# A helical minibinder for an Aerococcus metal-sulfur cluster assembly factor

The target, a metal-sulfur cluster assembly factor from Aerococcus: MSVSANTYGIVFQGEAVNHQKVIMAQLLEVIDPELGIDFPNLGLIYEVDLNLAGECTVVMTLTTSACPLVFVIEKDFQEKLSQIAIIKAVTVTITFDPVWSIQRLSPFACVCLGMPIQG

The starting binder, 73 residues long: SELEDALLEEAEGYLRRKSRYIDRYERAVAAGEDDGESPEERALLARMYRRVVRMKGEVERVIAELRRRRAAR

Backbone model:
């Protein structure tokens, strides 16, 4: 149930399982400031968890070049996800485990970056 | 193909979302609005805006090409 990742490689946990469509719509609005591509298409979001109290956690990674921009990224996730009525608080957790790989790029991201589609 | 149709759908979604983002940003700048950001935060937001404008242009070219390929099928 909650172990299977969606087409963007995102695993939904807890109450997030029941709200995937509306959560995805907001996640697709959140852009990597260095690349101008949304985080789902870059494969940088690993997990979205939502508990019954409305506390949402986004577990994601960054390329090494994104460290100075973490506050902008976190603020944008908070702004977008808080538009969903059942989400009361948003926390972004940065992890480097598992290690991100190029295979996580969507076909769209590959096209945007001028790379062969990883298929 | 199915891949090309999926790419077109994703590209069109990106264009709609980023057109709204760009429009909101440009209106806020024109109105003199800010959220009390530091000069550093404003510079980062301006850089982000410019990158999104550039990527939107690339995606518009992708959309045009994918639509041509679909029409030729």
């Amino acid at each position: 149930m909650s172990v299977s990742a969606n087409t963007y490689g995102i695993v939904f946990q807890g109450e997030a399982v029941n709200h995937q469509k509306v959560i995805m719509a907001q996640l697709l609005e959140v852009i990597d400031p260095e690349l101008g591509i949304d985080f789902p298409n870059l494969g940088l979001i690993y997990e979205v968890d939502l508990n019954l109290a409305g506390e949402c956690t986004v577990v994601m990674t960054l390329t090494t070049s994104a460290c100075p921009l973490v506050f902008v990224i976190e603020k944008d996730f908070q702004e977008k996800l808080s538009q969903i009525a059942i989400i009361k608080a948003v926390t972004v957790t940065i992890t480097f485990d598992p290690v991100w790989s190029i295979q996580r790029l969507s076909p769209f991201a590959c096209v945007c970056l001028g790379m062969p589609i990883q298929g | 193909s199915e891949l090309e149709d999926a790419l077109l759908e994703e590209a069109e979604g990106y264009l709609r979302r980023k057109s709204r983002y760009i429009d909101r940003y440009e209106r806020a700048v024109a109105a003199g609005e800010d959220d009390g950001e530091s000069p550093e935060e404003r510079a980062l937001l301006a850089r982000m805006y410019r990158r999104v404008v550039r990527m939107k242009g690339e995606v518009e070219r992708v959309i045009a090409e994918l639509r041509r390929r679909r029409a030729a099928r």

The binder lays two helices across the site. On the target, Pro107, Phe108, Val111 and Cys112 form a hydrophobic patch, with Tyr8 and Asn41 nearby. A target loop from Ile31 to Asp38 mixes nonpolar and acidic side chains with exposed backbone, and a helical stretch around Leu69 forms one edge. All structures and outcomes here come from a structural model, so they are plausible predictions that no measurement has confirmed.

## Helix 1 and the Phe108 patch

Binder Leu7 rests against target Pro107, Phe108 and Val111. What does L7I do?

It is predicted to bind much better, and becomes the current lead. Ile7 keeps Pro107 and Phe108 but leaves Val111, while binder Leu3 gains target Ile117. The β-branched side chain may seat this end of the helix more snugly.

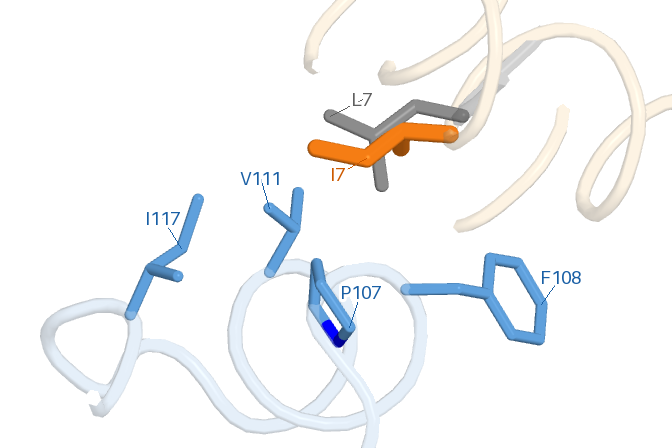
L7I, with the old side chain in gray, the new one in orange, and target Pro107, Phe108, Val111 and Ile117 in blue. Here and below, any dashes link polar atoms that lie close in one sampled model; the text follows the consensus of the predictions, so the two can differ.

One turn along, binder Ala11 touches target Phe108. How does A11I fare?

The edit is predicted to destabilize the complex severely. No reliable bound arrangement emerges, so the reason is an inference: the space beside Phe108 probably fits a methyl group and little more.

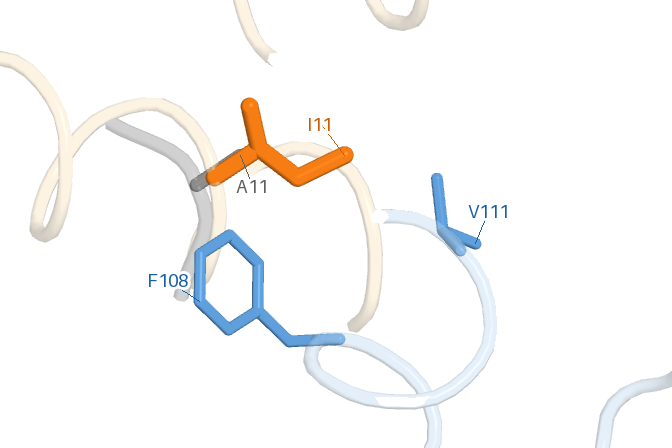
A11I beside target Phe108 and Val111.

Binder Glu10 hydrogen-bonds to target Tyr8 and Asn41 and lies against Phe108, close to the like charge of Asp38. What follows from E10D?

Predicted binding is worse. Asp10 retains only the Phe108 contact. It has the same charge but is one methylene shorter, which likely puts the hydrogen-bond partners out of reach.

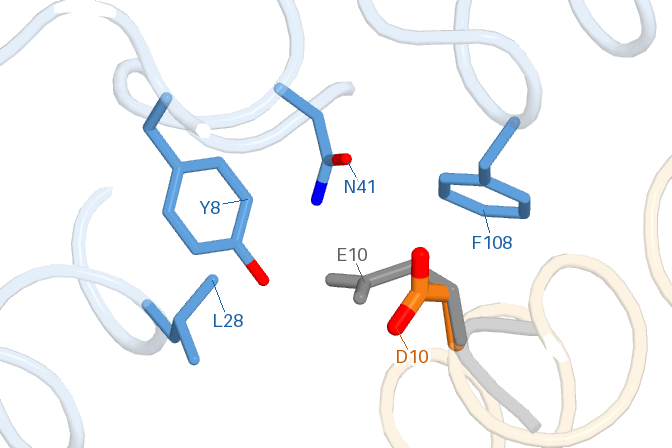
E10D near target Tyr8, Asn41 and Phe108.

## Polar contacts around the acidic loop

E10Q + E41D changes that same Glu10 along with binder Glu41, which grazes target Phe71. What is the effect?

The pair is predicted to bind much worse, and cannot be placed on the target with confidence. There are no new contacts to interpret, and neither edit can be blamed alone.

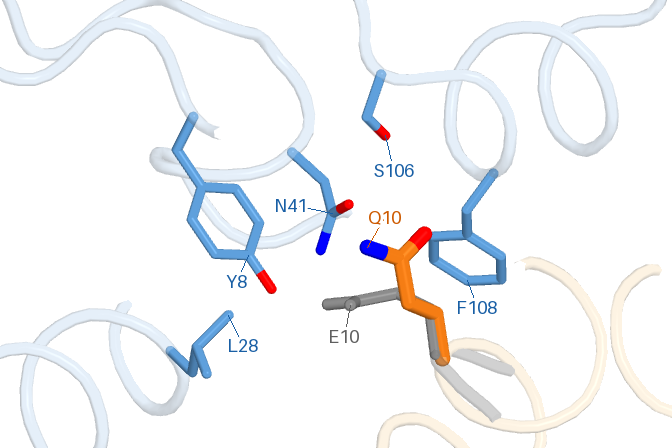
E10Q among target Tyr8, Asn41, Ser106 and Phe108.

Binder Arg47 forms a salt bridge with target Glu34. Does R47K change anything?

Predicted binding stays about the same, and the edit is not kept. Lys47 has no lasting contact with the target, which suggests that this bridge contributes little.

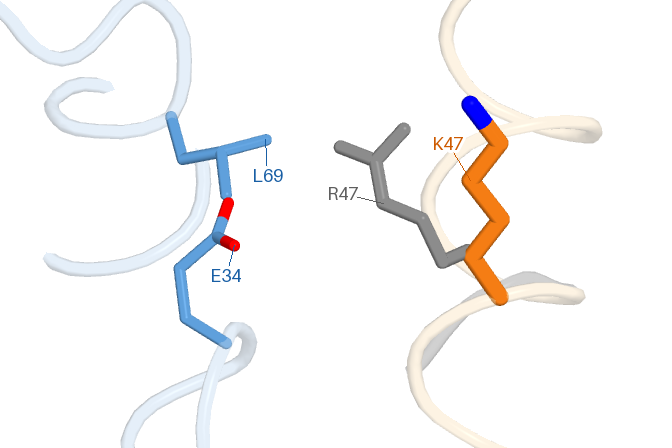
R47K with target Glu34 and Leu69.

Binder Arg51 lies along target Glu34 and hydrogen-bonds to its backbone, while binder Glu10 bonds to target Tyr8 and Asn41. What about E10Q + R51I?

Together they are predicted to destabilize the complex greatly. Gln10 keeps the hydrogen bonds but packs only against Phe108. Ile51 touches target Glu34 and Leu35 without the backbone bond, and binder Lys18 gains a bond to the backbone of target Glu29. Losing the arginine's bond is a plausible cost, though the two edits are not separated here.

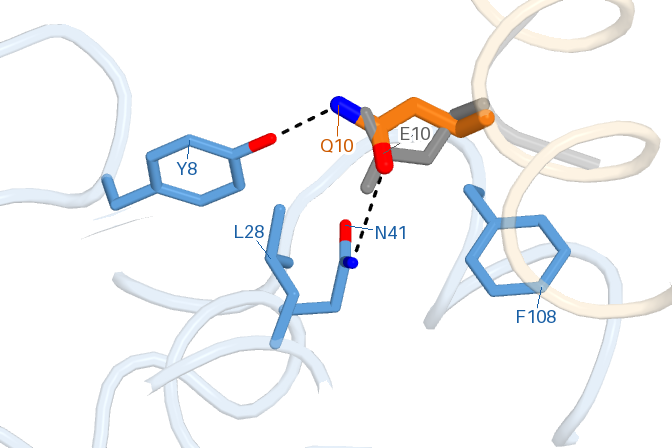
E10Q facing target Tyr8, Asn41 and Phe108.

What if Arg51, with its bond to the backbone of target Glu34, is changed alone by R51Y?

This variant is predicted to bind much worse. Tyr51 still leans on Glu34, but the hydrogen bond is gone. Packing apparently cannot replace the arginine's flexible reach and hydrogen-bond donors, or its positive charge beside an acidic loop.

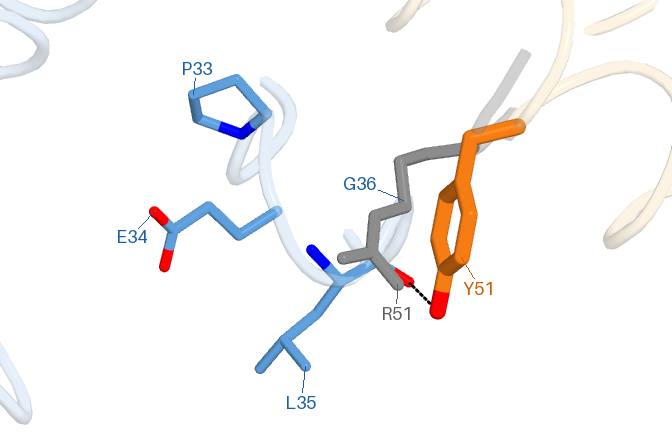
R51Y against target Pro33, Glu34, Leu35 and Gly36.

Binder Arg17 packs against target Leu28 and Glu29, bonds to the Leu28 backbone and forms a salt bridge with Asp38. How does R17K compare?

Predicted binding is far worse. Lys17 preserves the packing but loses both the bond and the bridge. Arginine's broad guanidinium group can probably span partners that a single amino group cannot.

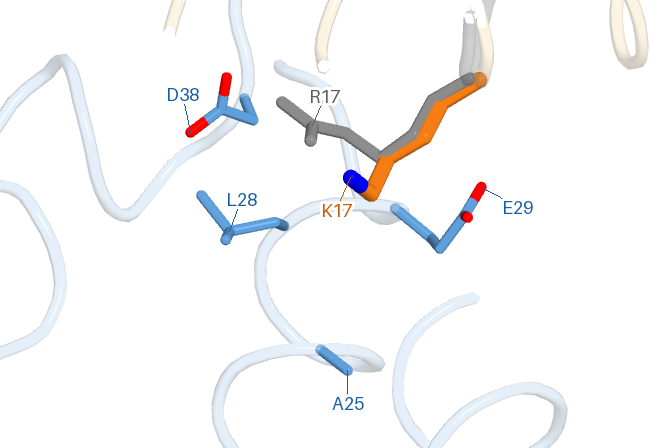
R17K near target Leu28, Glu29 and Asp38.

## Helix 2, from Pro33 to the edge of the site

Binder Met48 sits on target Ile31 and Pro33. What does M48F bring?

It is predicted to destabilize the complex substantially. Phe48 touches the same residues, and binder Lys18 gains a bond to the backbone of target Glu29, so the contacts do not explain the result. A rigid ring may fit less well than flexible methionine.

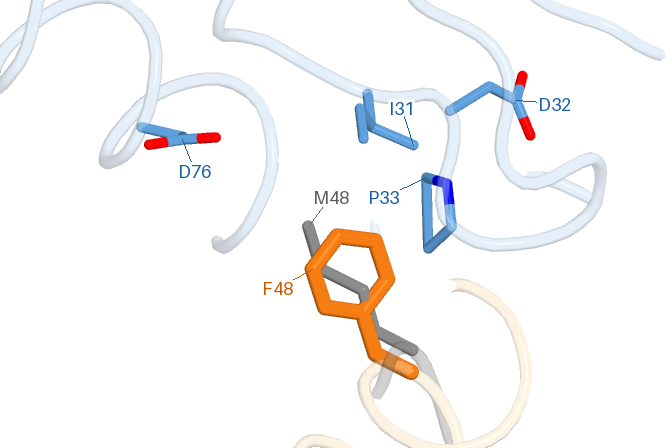
M48F over target Ile31, Asp32 and Pro33.

Binder Glu41 only brushes target Phe71. What happens when E41K reverses its charge?

The variant is predicted to bind about as well, and the current lead stands. Lys41 lies near the like charge of target Lys75, and binder Met48 loses target Ile31, yet neither change seems costly here.

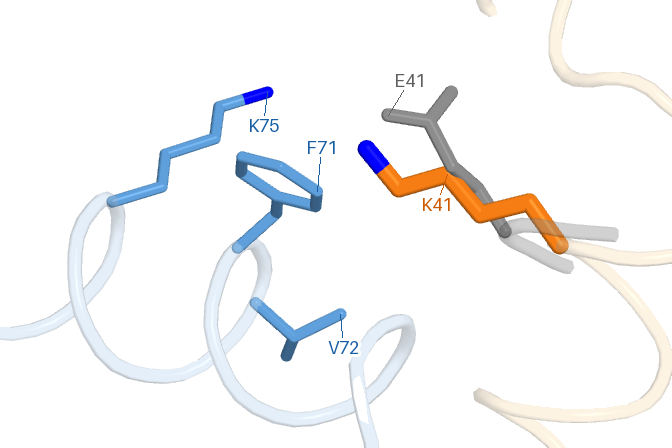
E41K beside target Phe71, Val72 and Lys75.

In the current lead, binder Lys18 touches target Ile31, and binder Arg47 pairs with target Glu34. How does K18L + R47W fare?

It is predicted to bind much worse, with no dependable bound structure. Since R47K gives up the salt bridge harmlessly, tryptophan's bulk or the change at position 18 is a likelier cause.

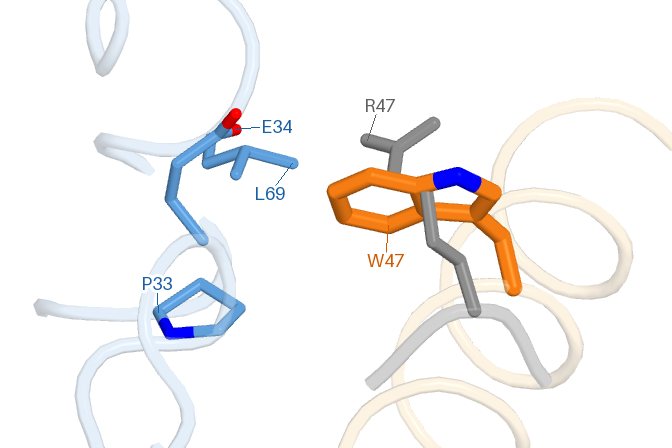
R47W with target Pro33, Glu34 and Leu69.

What does M48I do to the methionine's seat on target Ile31 and Pro33?

Predicted binding worsens. Ile48 reaches only Pro33, and binder Val52 also loses Ile31. Binder Lys18 and Arg51 gain bonds to the backbone of target Glu29 and Pro33, respectively, but these apparently do not repay the poorer cover that the shorter, branched side chain gives Ile31.

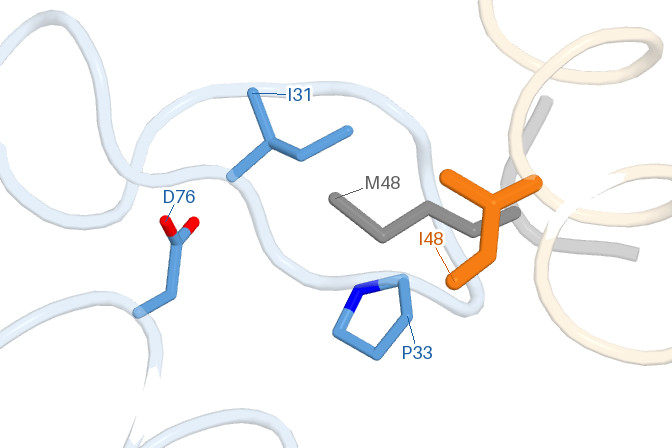
M48I next to target Ile31 and Pro33.

Binder Ala11 meets target Phe108, and binder Leu44 meets target Leu69 and Val72. What comes of A11I + L44A?

The pair is predicted to destabilize the complex severely, leaving no trustworthy placement. A11I does this by itself, so the effect of trimming Leu44 remains unknown.

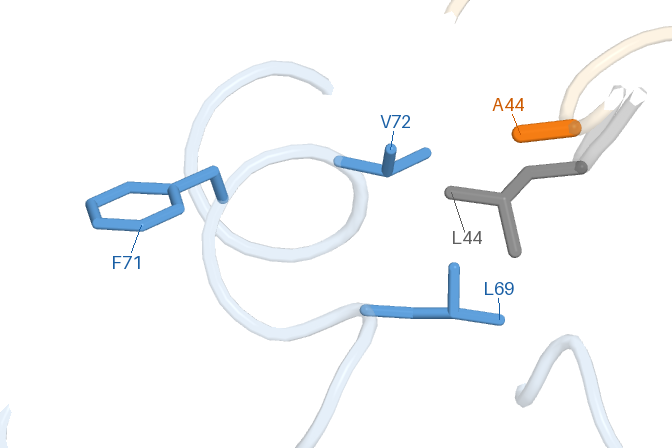
L44A near target Leu69, Phe71 and Val72.

And what of E41T, at the binder glutamate that skims target Phe71?

Predicted binding is essentially unchanged, and the edit is set aside. Thr41 makes no persistent contact, while binder Glu37 gains a salt bridge with target Lys75. As with E41K, this peripheral position looks tolerant.

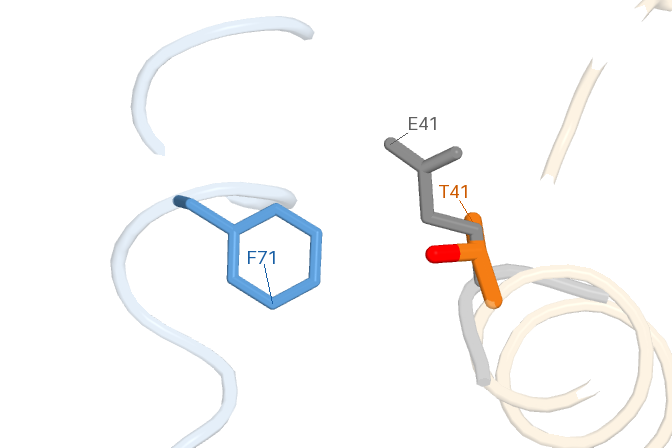
E41T beside target Phe71.

## Both helices, between Gly36 and the hydrophobic patch

Binder Tyr14 hydrogen-bonds to the backbone of target Gly36 and packs against Phe108. What does Y14S do?

It is predicted to bind better, and joins L7I in the current lead. Ser14 still touches Phe108. Binder Lys18 leaves target Ile31 and takes over the bond to Gly36, while binder Leu3 loses target Ile117. Removing the ring may give the lysine room to reach the loop backbone.

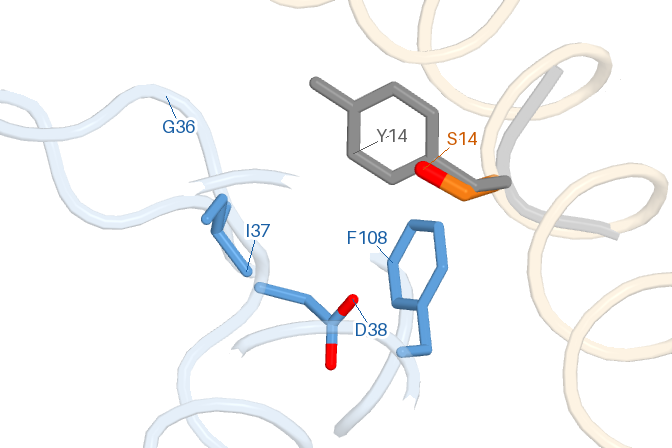
Y14S with target Gly36, Ile37, Asp38 and Phe108.

Asp35, in the binder's loop, has no regular target partner, and binder Glu58 lies against target Cys112. What is the result of D35V + E58I?

The pair is predicted to stabilize the complex, and both edits are carried forward. Val35 stays clear of the target, Ile58 keeps Cys112, and binder Glu41 gains a salt bridge with target Lys75. A nonpolar residue plausibly suits the Cys112 surface better than a carboxylate, but either edit could be responsible.

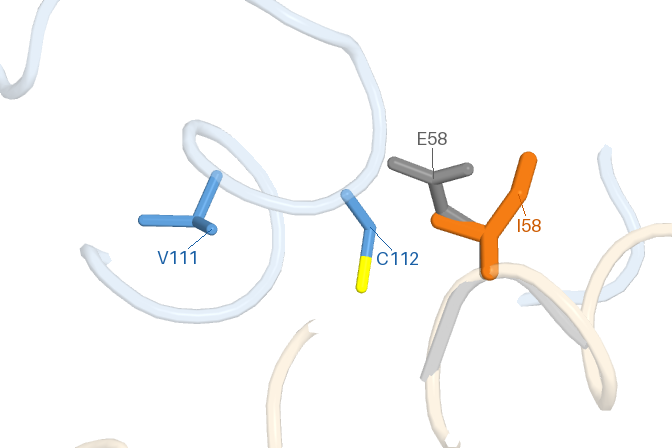
E58I against target Val111 and Cys112.

Binder Leu3 touches target Pro107, and binder Arg17 engages target Leu28, Glu29 and Asp38. How does L3F + R17G turn out?

Predicted binding is much worse, and no convincing bound model results. Glycine removes the arginine's side-chain contacts and tends to weaken helices. Given R17K, that could be enough, although Phe3 is never tested alone.

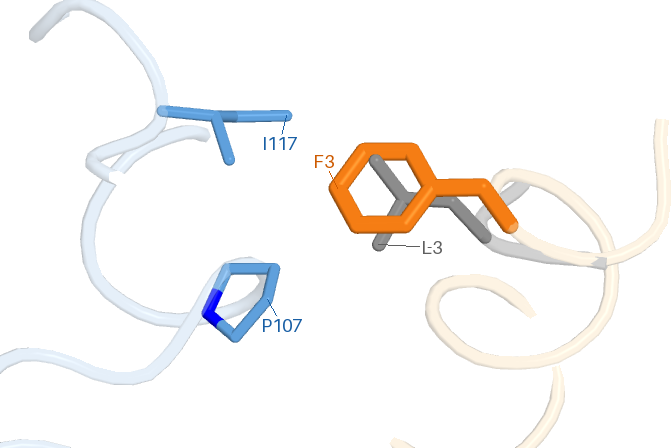
L3F near target Pro107 and Ile117.

Binder Lys18 now bonds to the backbone of target Gly36. Binder Arg51 bonds to that of target Pro33 and forms a salt bridge with Glu34. What does K18L + R51F do?

It is predicted to bind worse. Leu18 only grazes target Ile31 and Gly36, Phe51 merely rests on Glu34, and binder Tyr21 loses Ile31. Neither new side chain can donate a hydrogen bond, which likely matters, though their shares are unknown.

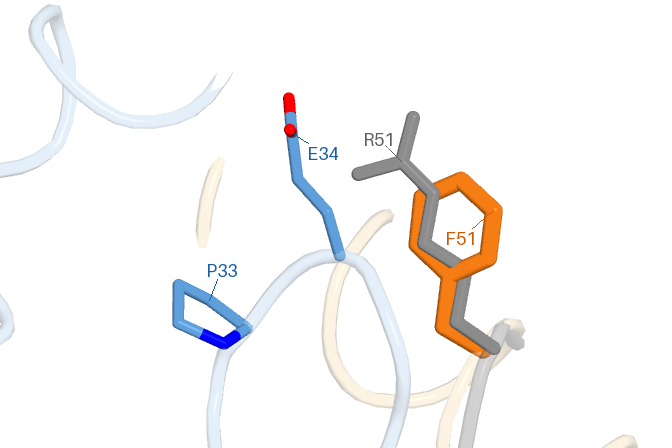
R51F beside target Pro33 and Glu34.

Binder Glu10 still bonds to target Tyr8 and Asn41 and touches Phe108, near the negative Asp38. What follows from E10M?

The edit is predicted to destabilize the complex. Met10 keeps the packing without the hydrogen bonds. Binder Arg17 also loses its bridge to target Asp38, and binder Arg51 its bond to target Pro33. These losses seem to outweigh any relief of charge repulsion.

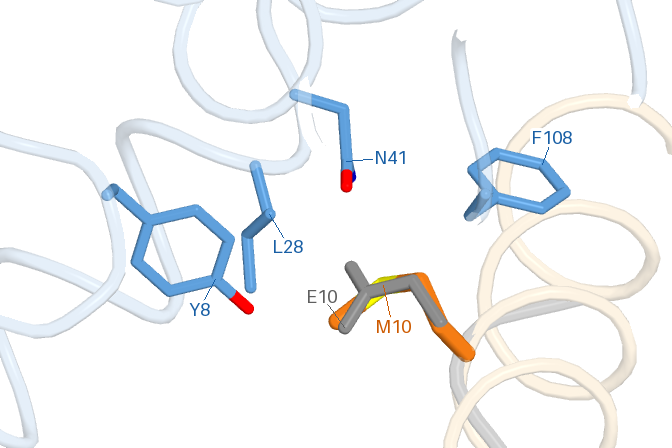
E10M among target Tyr8, Leu28, Asn41 and Phe108.

## The whole interface

The best design carries L7I + Y14S + D35V + E58I and is predicted to bind much better than the start: SELEDAILEEAEGSLRRKSRYIDRYERAVAAGEDVGESPEERALLARMYRRVVRMKGIVERVIAELRRRRAAR

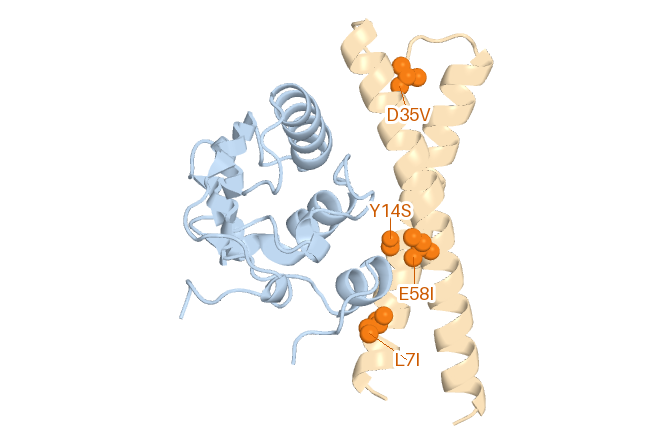
The final complex, with the target in pale blue, the binder in pale orange and side chains that differ from the start as orange spheres.

Against the target's Phe108 patch, the predictions favor a close fit: isoleucine at binder position 7, a small alanine at 11 and serine over tyrosine at 14. Binder Met55, Ile58, Val59 and Val62 extend the nonpolar cover, though Ile58 is supported only together with Val35. Over target Ile31 and Pro33, flexible Met48 is preferred to phenylalanine or isoleucine.

Around this core, the predictions favor long polar side chains. Binder Glu10 reaches target Tyr8 and Asn41, binder Arg17 spans target Leu28 and Asp38, and binder Arg51 and probably Lys18 hold the loop backbone. Binder position 41 is more forgiving, and 47 accepts lysine. The changes to avoid are added bulk at 11, a shorter or nonpolar residue at 10, and loss of the arginine at 17 or 51; at 17, even lysine is predicted to fall far short.